The surface in question is a patch of strands, flanked by loops, on a fimbrial protein from Enterobacterales. It mixes aromatic, polar and charged side chains, and a nanobody covers it with its three CDR loops and part of its framework.

The target: MNRIFLHITLLMLIFISSHSFSEQVEITITAKVIAKTCTISSGSSDFLVILAPGNFRDAAIGVPFSDSSFKIDLEDCSSNINTAHVTFRAESDPFMPNLLKIASDADSDATGVAIGLYDSNKKNIDIRSNSTDFIINHASAINSLHFSAAYLKTNDKALPGKVKSFAYFEISYD

The starting nanobody: EVQLVESGGGVVQPGGSLRLSCVASRIDFKLIMVAWYRQTPGNQRDWLATIPKSGMTVYADSVKGRFTVSRDNAKNTVYLQMNSLRPEDTALYYCRDLVYFYWGQGTLVTVSS

Predicted structure:
Amino acid sequence: MNRIFLHITLLMLIFISSHSFSEQVEITITAKVIAKTCTISSGSSDFLVILAPGNFRDAAIGVPFSDSSFKIDLEDCSSNINTAHVTFRAESDPFMPNLLKIASDADSDATGVAIGLYDSNKKNIDIRSNSTDFIINHASAINSLHFSAAYLKTNDKALPGKVKSFAYFEISYD
Amino acid sequence: EVQLVESGGGVVQPGGSLRLSCVASRIDFKLIMVAWYRQTPGNQRDWLATIPKSGMTVYADSVKGRFTVSRDNAKNTVYLQMNSLRPEDTALYYCRDLVYFYWGQGTLVTVSS
């Protein structure tokens, strides 16, 4: 009895530890500057967003289950500019077209998942058509534009694996 | 319109090397991301690597350590250096622009004795 309970408990602990699967979700974001009225900080021109492993097994379809914040820093904004408009572009997911498609390597990639981008209010940024507006604070040397990224299941046949996605952004001002 | 032209494909023995080129035109090349894909008959195109404007390249696990991507903005060109080639690397290789999503025509790589 006690040895059987100890083995079951140890097996459960091993399974729980195995659920902390060390998957790496990587999103490479790069800037495409069209108009030059603020300077994009060097750390925001081309950067990587990494999402921590989440509970893939229990995640519901369309519900974010791992997220990470990121920011775009603007410097030296012209005094006559009051608003910045950020547009993200990426290839859209074929099953949930508001989400970012992942890159696919047939051997090791996750399937049935996509990446969502979100504004500071946690509202999804539809990758097909979007604009997120920010008020420029001229009293600040740096204006930080806040976002988050998360990964989601897109169907009931989703399989875990490595996740990589790619996006770029453009900023316009008025 | 954007045009992407791959070149440098050919026949090589296992363990050999090839360098592919992707020349882009009618686009501001300094500002784009470029990716490499490959396709075997009857299969979907597999992503291999992406090089953003910074040059901080991301690789698929299947090619990491054997393939290297670089860019030469002065020549509007992305390179795929393929080393330690194996028969399973035999495929049609494509470059793709990840801003406007145009494909090149592909260049064939055959790895055989």

Structures and outcomes here are all computed, and none comes from an assay. Numbering runs sequentially along each chain, with no antibody scheme. Each step mutates the incumbent, the best nanobody so far, and is judged against it.

## Leucine in CDR3

What does F to L at position 101 do? The phenylalanine rests on the target's A90 and E91. The mutation is predicted to weaken binding. No reliable placement emerges for the variant, and leucine may be too small to replace the ring.

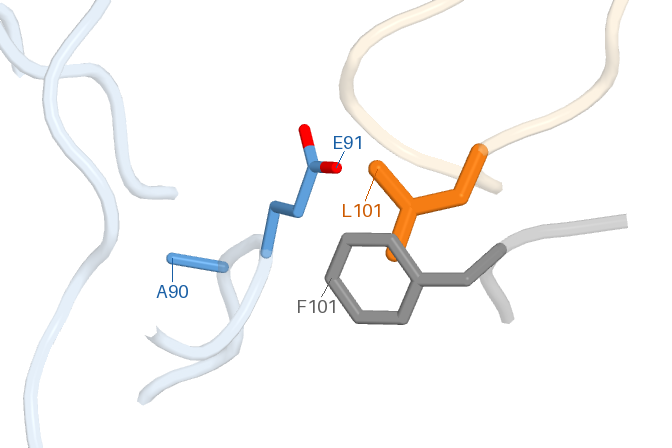
F to L at position 101 by the target's A90 and E91, with the old side chain gray, the new one orange and target residues blue. These views use one predicted model apiece and draw its polar contacts as dashes; the discussion ignores those that don't recur across predictions.

## Serine in CDR2

How about K to S at position 53? The lysine lies against the target's A31, hydrogen bonding to its backbone and to S45. The modelled interface deteriorates. The binding mode becomes uncertain, perhaps because serine cannot reach those partners.

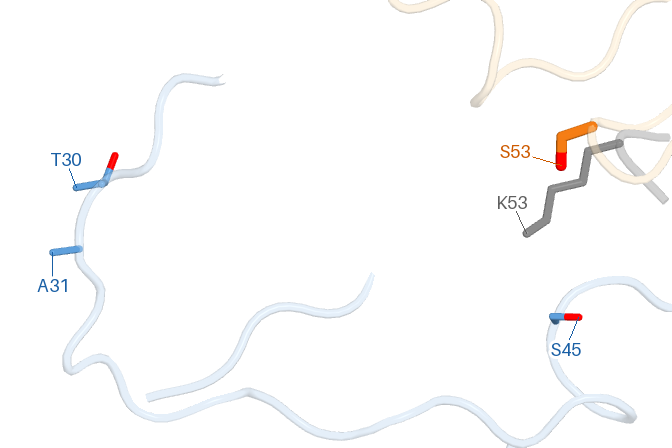
K to S at position 53, with the target's T30, A31 and S45.

## A charge at 101

Does F to R at position 101 suit the spot where the ring meets the target's A90 and acidic E91? This variant is expected to be a weaker binder. It finds no dependable fit, suggesting that the ring's shape matters more than an opposite charge.

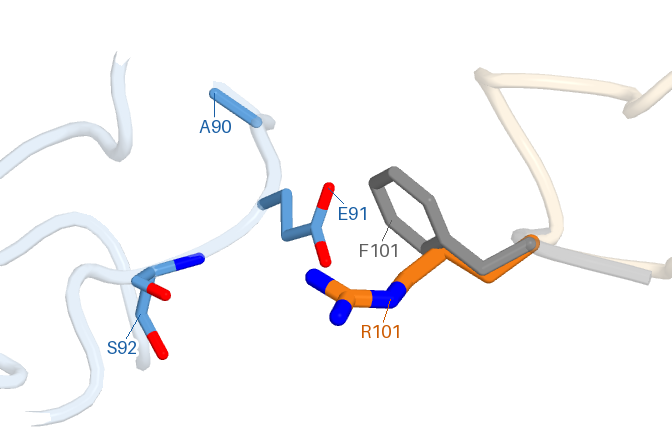
F to R at position 101, with the target's A90, E91 and S92.

## Two glutamates and an isoleucine

What follows from T to E at position 50, P to E at 52 and R to I at 96? The old residues meet the target at F166, at T28 and D46, and through a salt bridge to E91, respectively. The trio is predicted to destabilize the complex. Its geometry is unresolved, and no single mutation can be blamed.

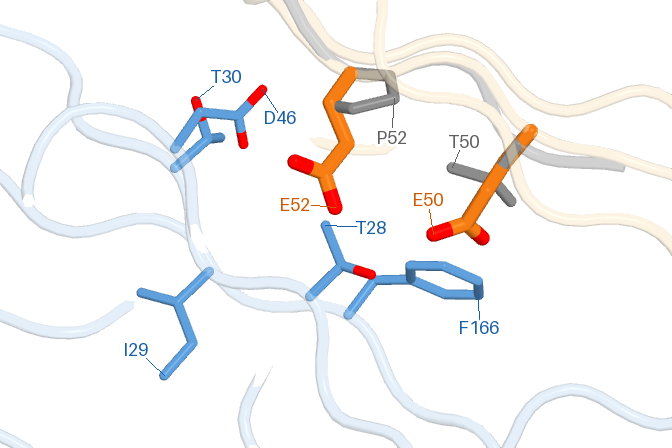
P to E at position 52 and T to E at 50, with the target's T28, T30, D46 and F166.

## Alanine in CDR2

What does S to A at position 54 change? Serine sits against the target's D46, hydrogen bonding through both side chain and backbone. Binding is predicted to weaken. The variant's placement is uncertain, plausibly because the aspartate loses its hydroxyl partner.

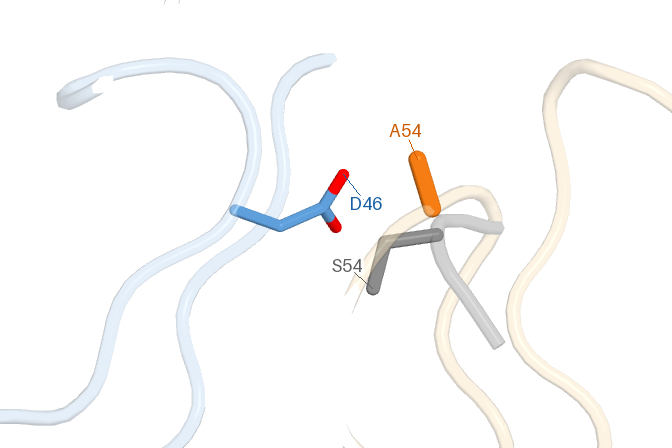
S to A at position 54, with the target's D46.

## Replacing a proline

And P to L at position 52, where proline touches the target's T28 and D46? The modelled interface improves, making this the incumbent. Leucine keeps contact with the target's D46. Elsewhere, the nanobody's own D46 meets the target's D105, while its L31 leaves the target's K32. A larger, more flexible residue may let CDR2 settle differently.

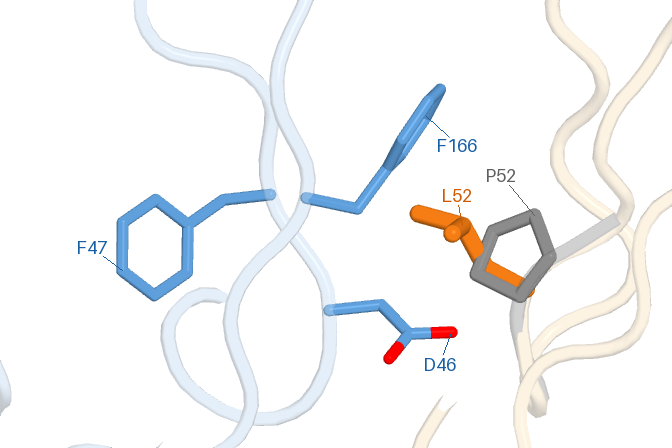
P to L at position 52, with the target's D46, F47 and F166.

## Positions 50, 55 and 101

How do T to N at position 50, G to L at 55 and F to W at 101 fare? On the target, the threonine contacts F166, the glycine grazes D46, and the phenylalanine covers A90 and E91. The result is expected to be a much weaker binder. No trustworthy arrangement appears, and this step cannot separate the causes.

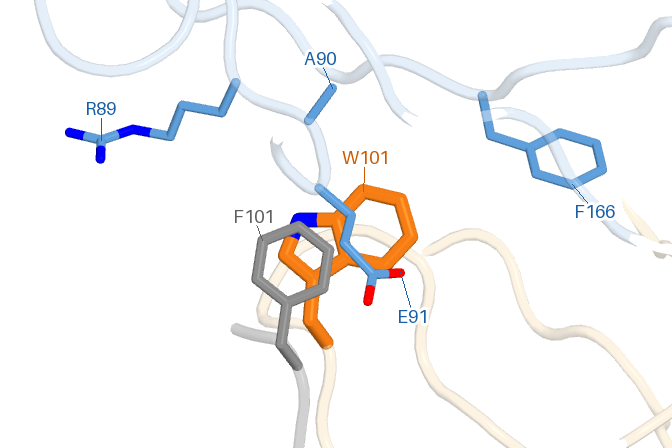
F to W at position 101, with the target's R89, A90, E91 and F166.

## Positions 52, 59 and 96

What about L to I at position 52, Y to F at 59 and R to S at 96? The originals lean on the target's D46, brush K164 and pair with E91, respectively. The modelled interface deteriorates sharply. With no credible structure, even the conservative-looking swaps remain suspects.

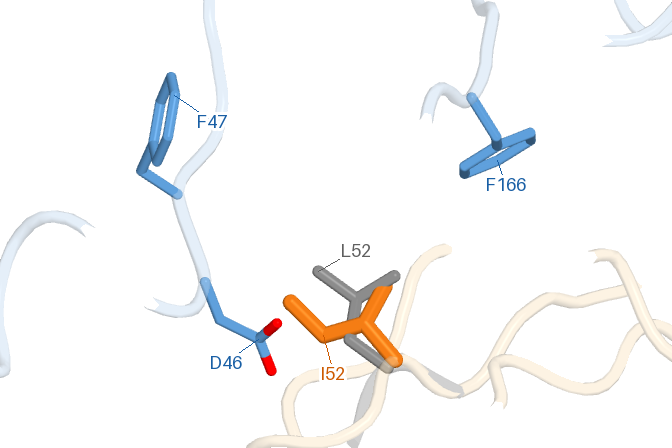
L to I at position 52, with the target's D46, F47 and F166.

## Positions 55, 96 and 100

What comes of G to T at position 55, R to P at 96 and Y to K at 100? The glycine skims the target's D46, the arginine pairs with E91, and the tyrosine now has no lasting partner. These mutations are predicted to destabilize the complex greatly. The docking is unclear, though proline might distort the base of CDR3.

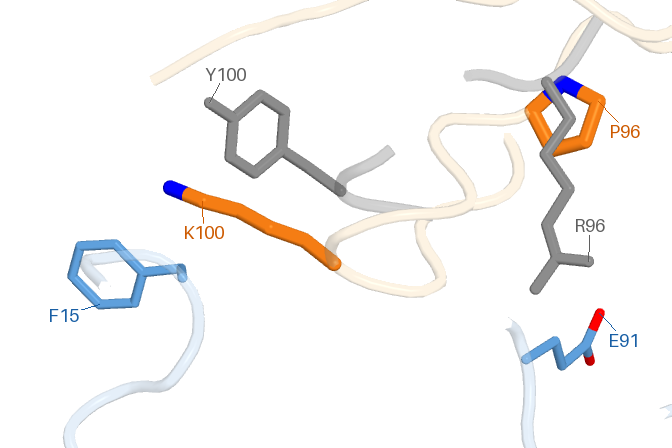
R to P at position 96 and Y to K at 100, with the target's F15 and E91.

## Asparagine in CDR3

What does R to N at position 96 do to a design whose arginine forms a salt bridge with the target's E91? Predicted binding is essentially unchanged, and the incumbent stays. Asparagine makes no persistent target contact, so the bridge appears dispensable.

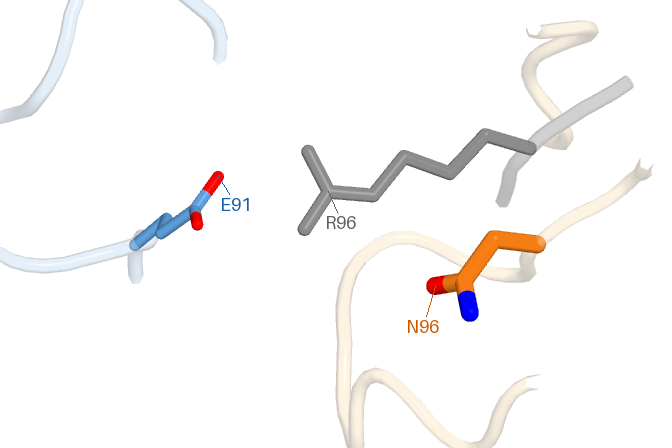
R to N at position 96, with the target's E91.

## Asparagine in CDR2

What happens with T to N at position 50 alone, where threonine presses on the target's F166? Binding is predicted to weaken severely. The variant has no convincing placement. Threonine's compact, partly nonpolar side chain probably suits the ring better than an amide, and this mutation could account for the earlier triple containing it.

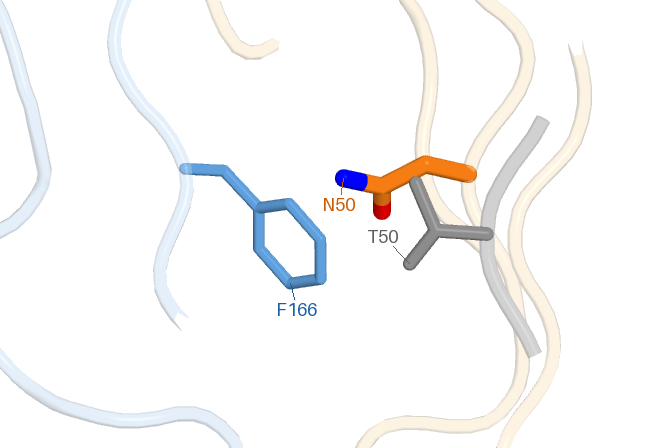
T to N at position 50, with the target's F166.

## A hydroxyl in CDR1

Does F to Y at position 29 matter, when the phenylalanine has no steady hold on the target? The variant is expected to be a much stronger binder and becomes the incumbent. Tyrosine also lacks a stable partner, but the nanobody's I32, M56 and Y100 now reach the target's Y168, D46 and R89, respectively. The effect looks indirect, perhaps through loop shape.

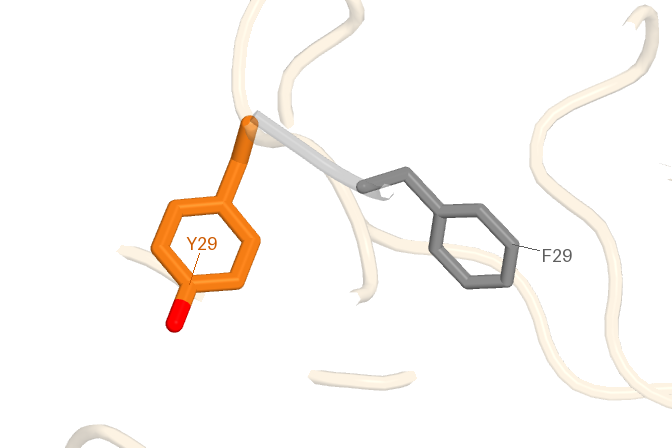
F to Y at position 29, with no target residue close enough to draw.

## Positions 32, 96 and 100

How do I to V at position 32, R to L at 96 and Y to R at 100 combine? The old residues touch the target's Y168, pair with E91 and hydrogen bond to R89, respectively. The modelled interface deteriorates badly. Valine and leucine keep only glancing contact, and other contacts shift. The new arginine lies near the target's R89, so repulsion may contribute.

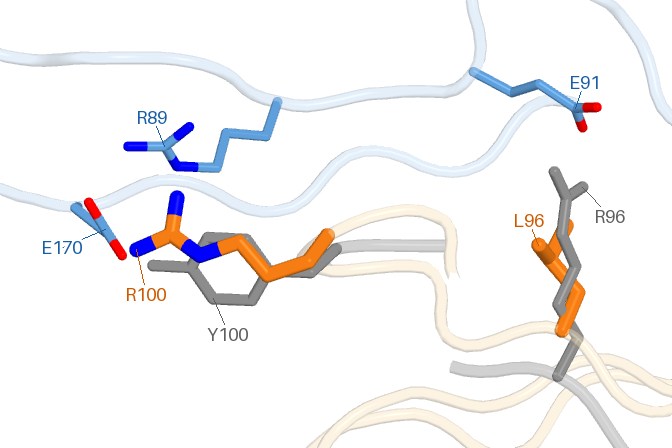
Y to R at position 100 and R to L at 96, with the target's R89, E91 and E170.

## Methionine in CDR1

What of I to M at position 32, where isoleucine rests against the target's Y168? This is predicted to destabilize the complex. Methionine leaves the ring and only brushes the target's A31 and K32, so isoleucine's shape probably fits better.

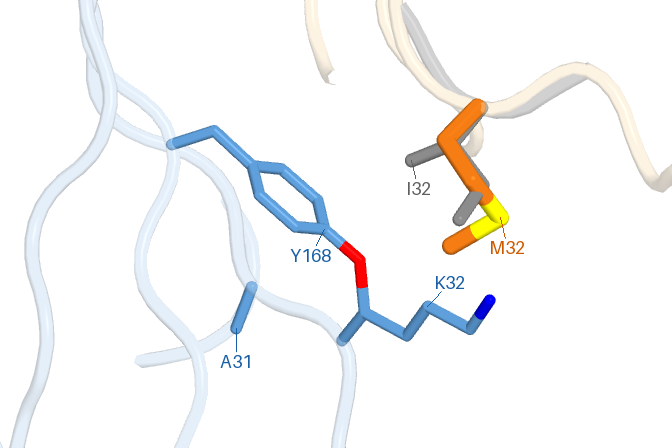
I to M at position 32, with the target's A31, K32 and Y168.

## An acid at 100

What does Y to D at position 100 bring? The tyrosine lies along the target's R89 and hydrogen bonds to it. A far weaker binder is expected. Aspartate forms a salt bridge with R89, but the nanobody's M33 loses the target's Y168. Here the charge pair apparently cannot make up for lost packing.

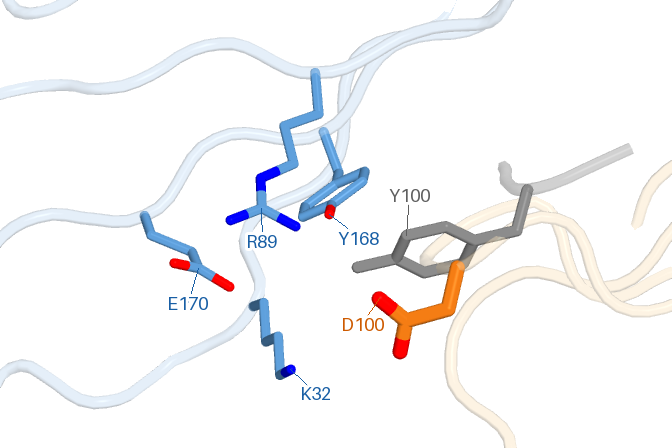
Y to D at position 100, with the target's K32, R89, Y168 and E170.

## Positions 30, 96 and 100

What if K to D at position 30 and R to Q at 96 accompany Y to D at 100? The lysine has no regular partner, while the arginine and tyrosine engage the target's E91 and R89. The set is predicted to strengthen binding, and all three carry forward. D30 stays free, Q96 grazes the target's E91 and D100 grazes Y168, while the nanobody's I32 and S54 lose some contact. None of this explains the gain, but the aspartate's effect evidently depends on its companions.

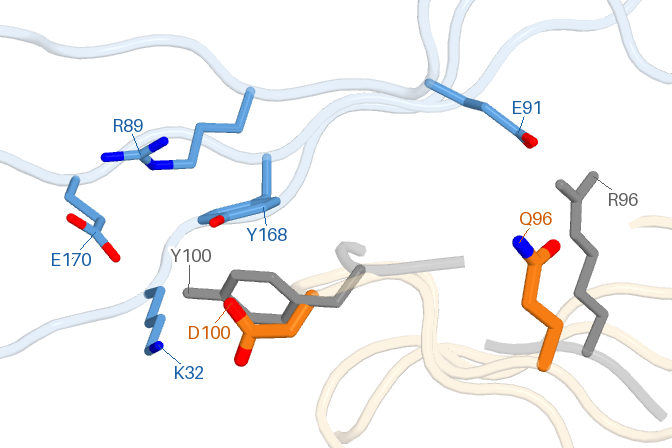
Y to D at position 100 and R to Q at 96, with the target's K32, R89, E91, Y168 and E170.

## Methionine in CDR3

How does V to M at position 99 play out? Valine contacts the target's K32 and Y168, with a backbone hydrogen bond to the latter. The mutation is predicted to stabilize the complex and joins the incumbent. Methionine keeps the same partners, and its longer chain may fit them more snugly.

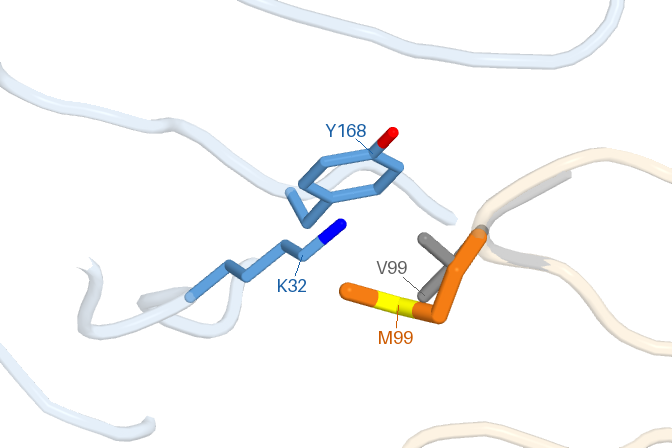
V to M at position 99, with the target's K32 and Y168.

## Positions 54, 59 and 101

What do S to T at position 54, Y to F at 59 and F to G at 101 yield? On the target, the serine hydrogen bonds to D46, the tyrosine skims K164, and the phenylalanine covers A90 and E91. Binding is predicted to weaken greatly. No firm structure emerges. Losing the ring at 101 is a plausible cause, though not isolated here.

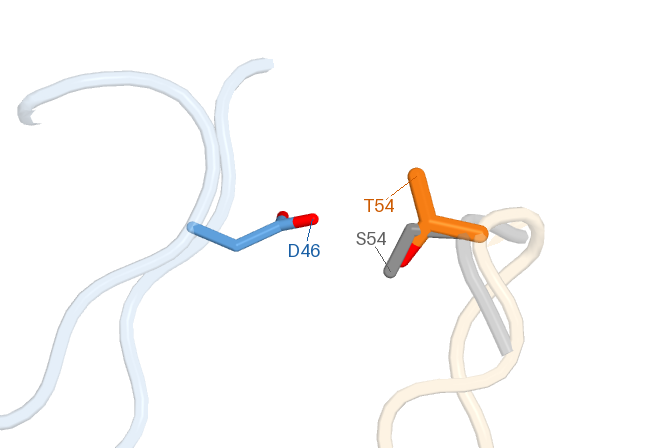
S to T at position 54, with the target's D46.

## What the target wants

The best design carries Y29, D30, L52, Q96, M99 and D100. It has a confidently modelled interface and is expected to be a much stronger binder than the start.

Its sequence: EVQLVESGGGVVQPGGSLRLSCVASRIDYDLIMVAWYRQTPGNQRDWLATILKSGMTVYADSVKGRFTVSRDNAKNTVYLQMNSLRPEDTALYYCQDLMDFYWGQGTLVTVSS

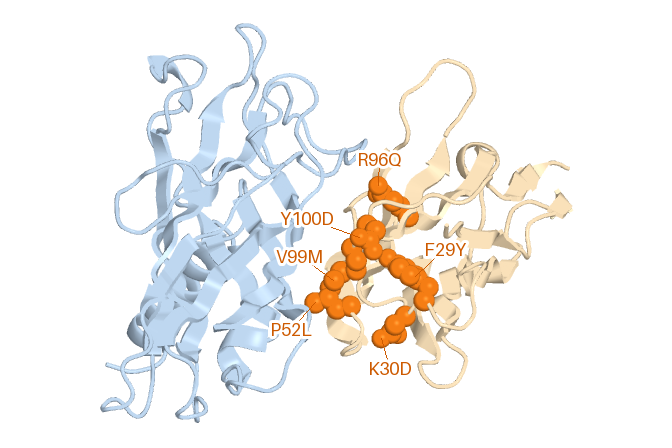
The final complex, with the target pale blue, the nanobody pale orange and side chains that differ from the start as orange spheres.

The predictions favor largely nonpolar cover for the target's F166, supplied by the nanobody's M33, W47, T50, V58 and L98, and methionine at 99 against the target's K32 and Y168. In CDR2 they favor leucine at 52, lysine at 53 and a serine hydroxyl at 54 for the target's D46. Phenylalanine at 101 suits the target's A90 and E91, and tyrosine at 29 seems to help indirectly. The framework adds a backbone hydrogen bond from W47 to the target's S104 and a salt bridge from D61 to its K162, neither tested by mutation.

They disfavor asparagine at 50, methionine at 32, and leucine or arginine at 101. Salt bridges are a poor guide in CDR3: the one at 96 can go, and aspartate at 100 is favored only alongside the mutations at 30 and 96.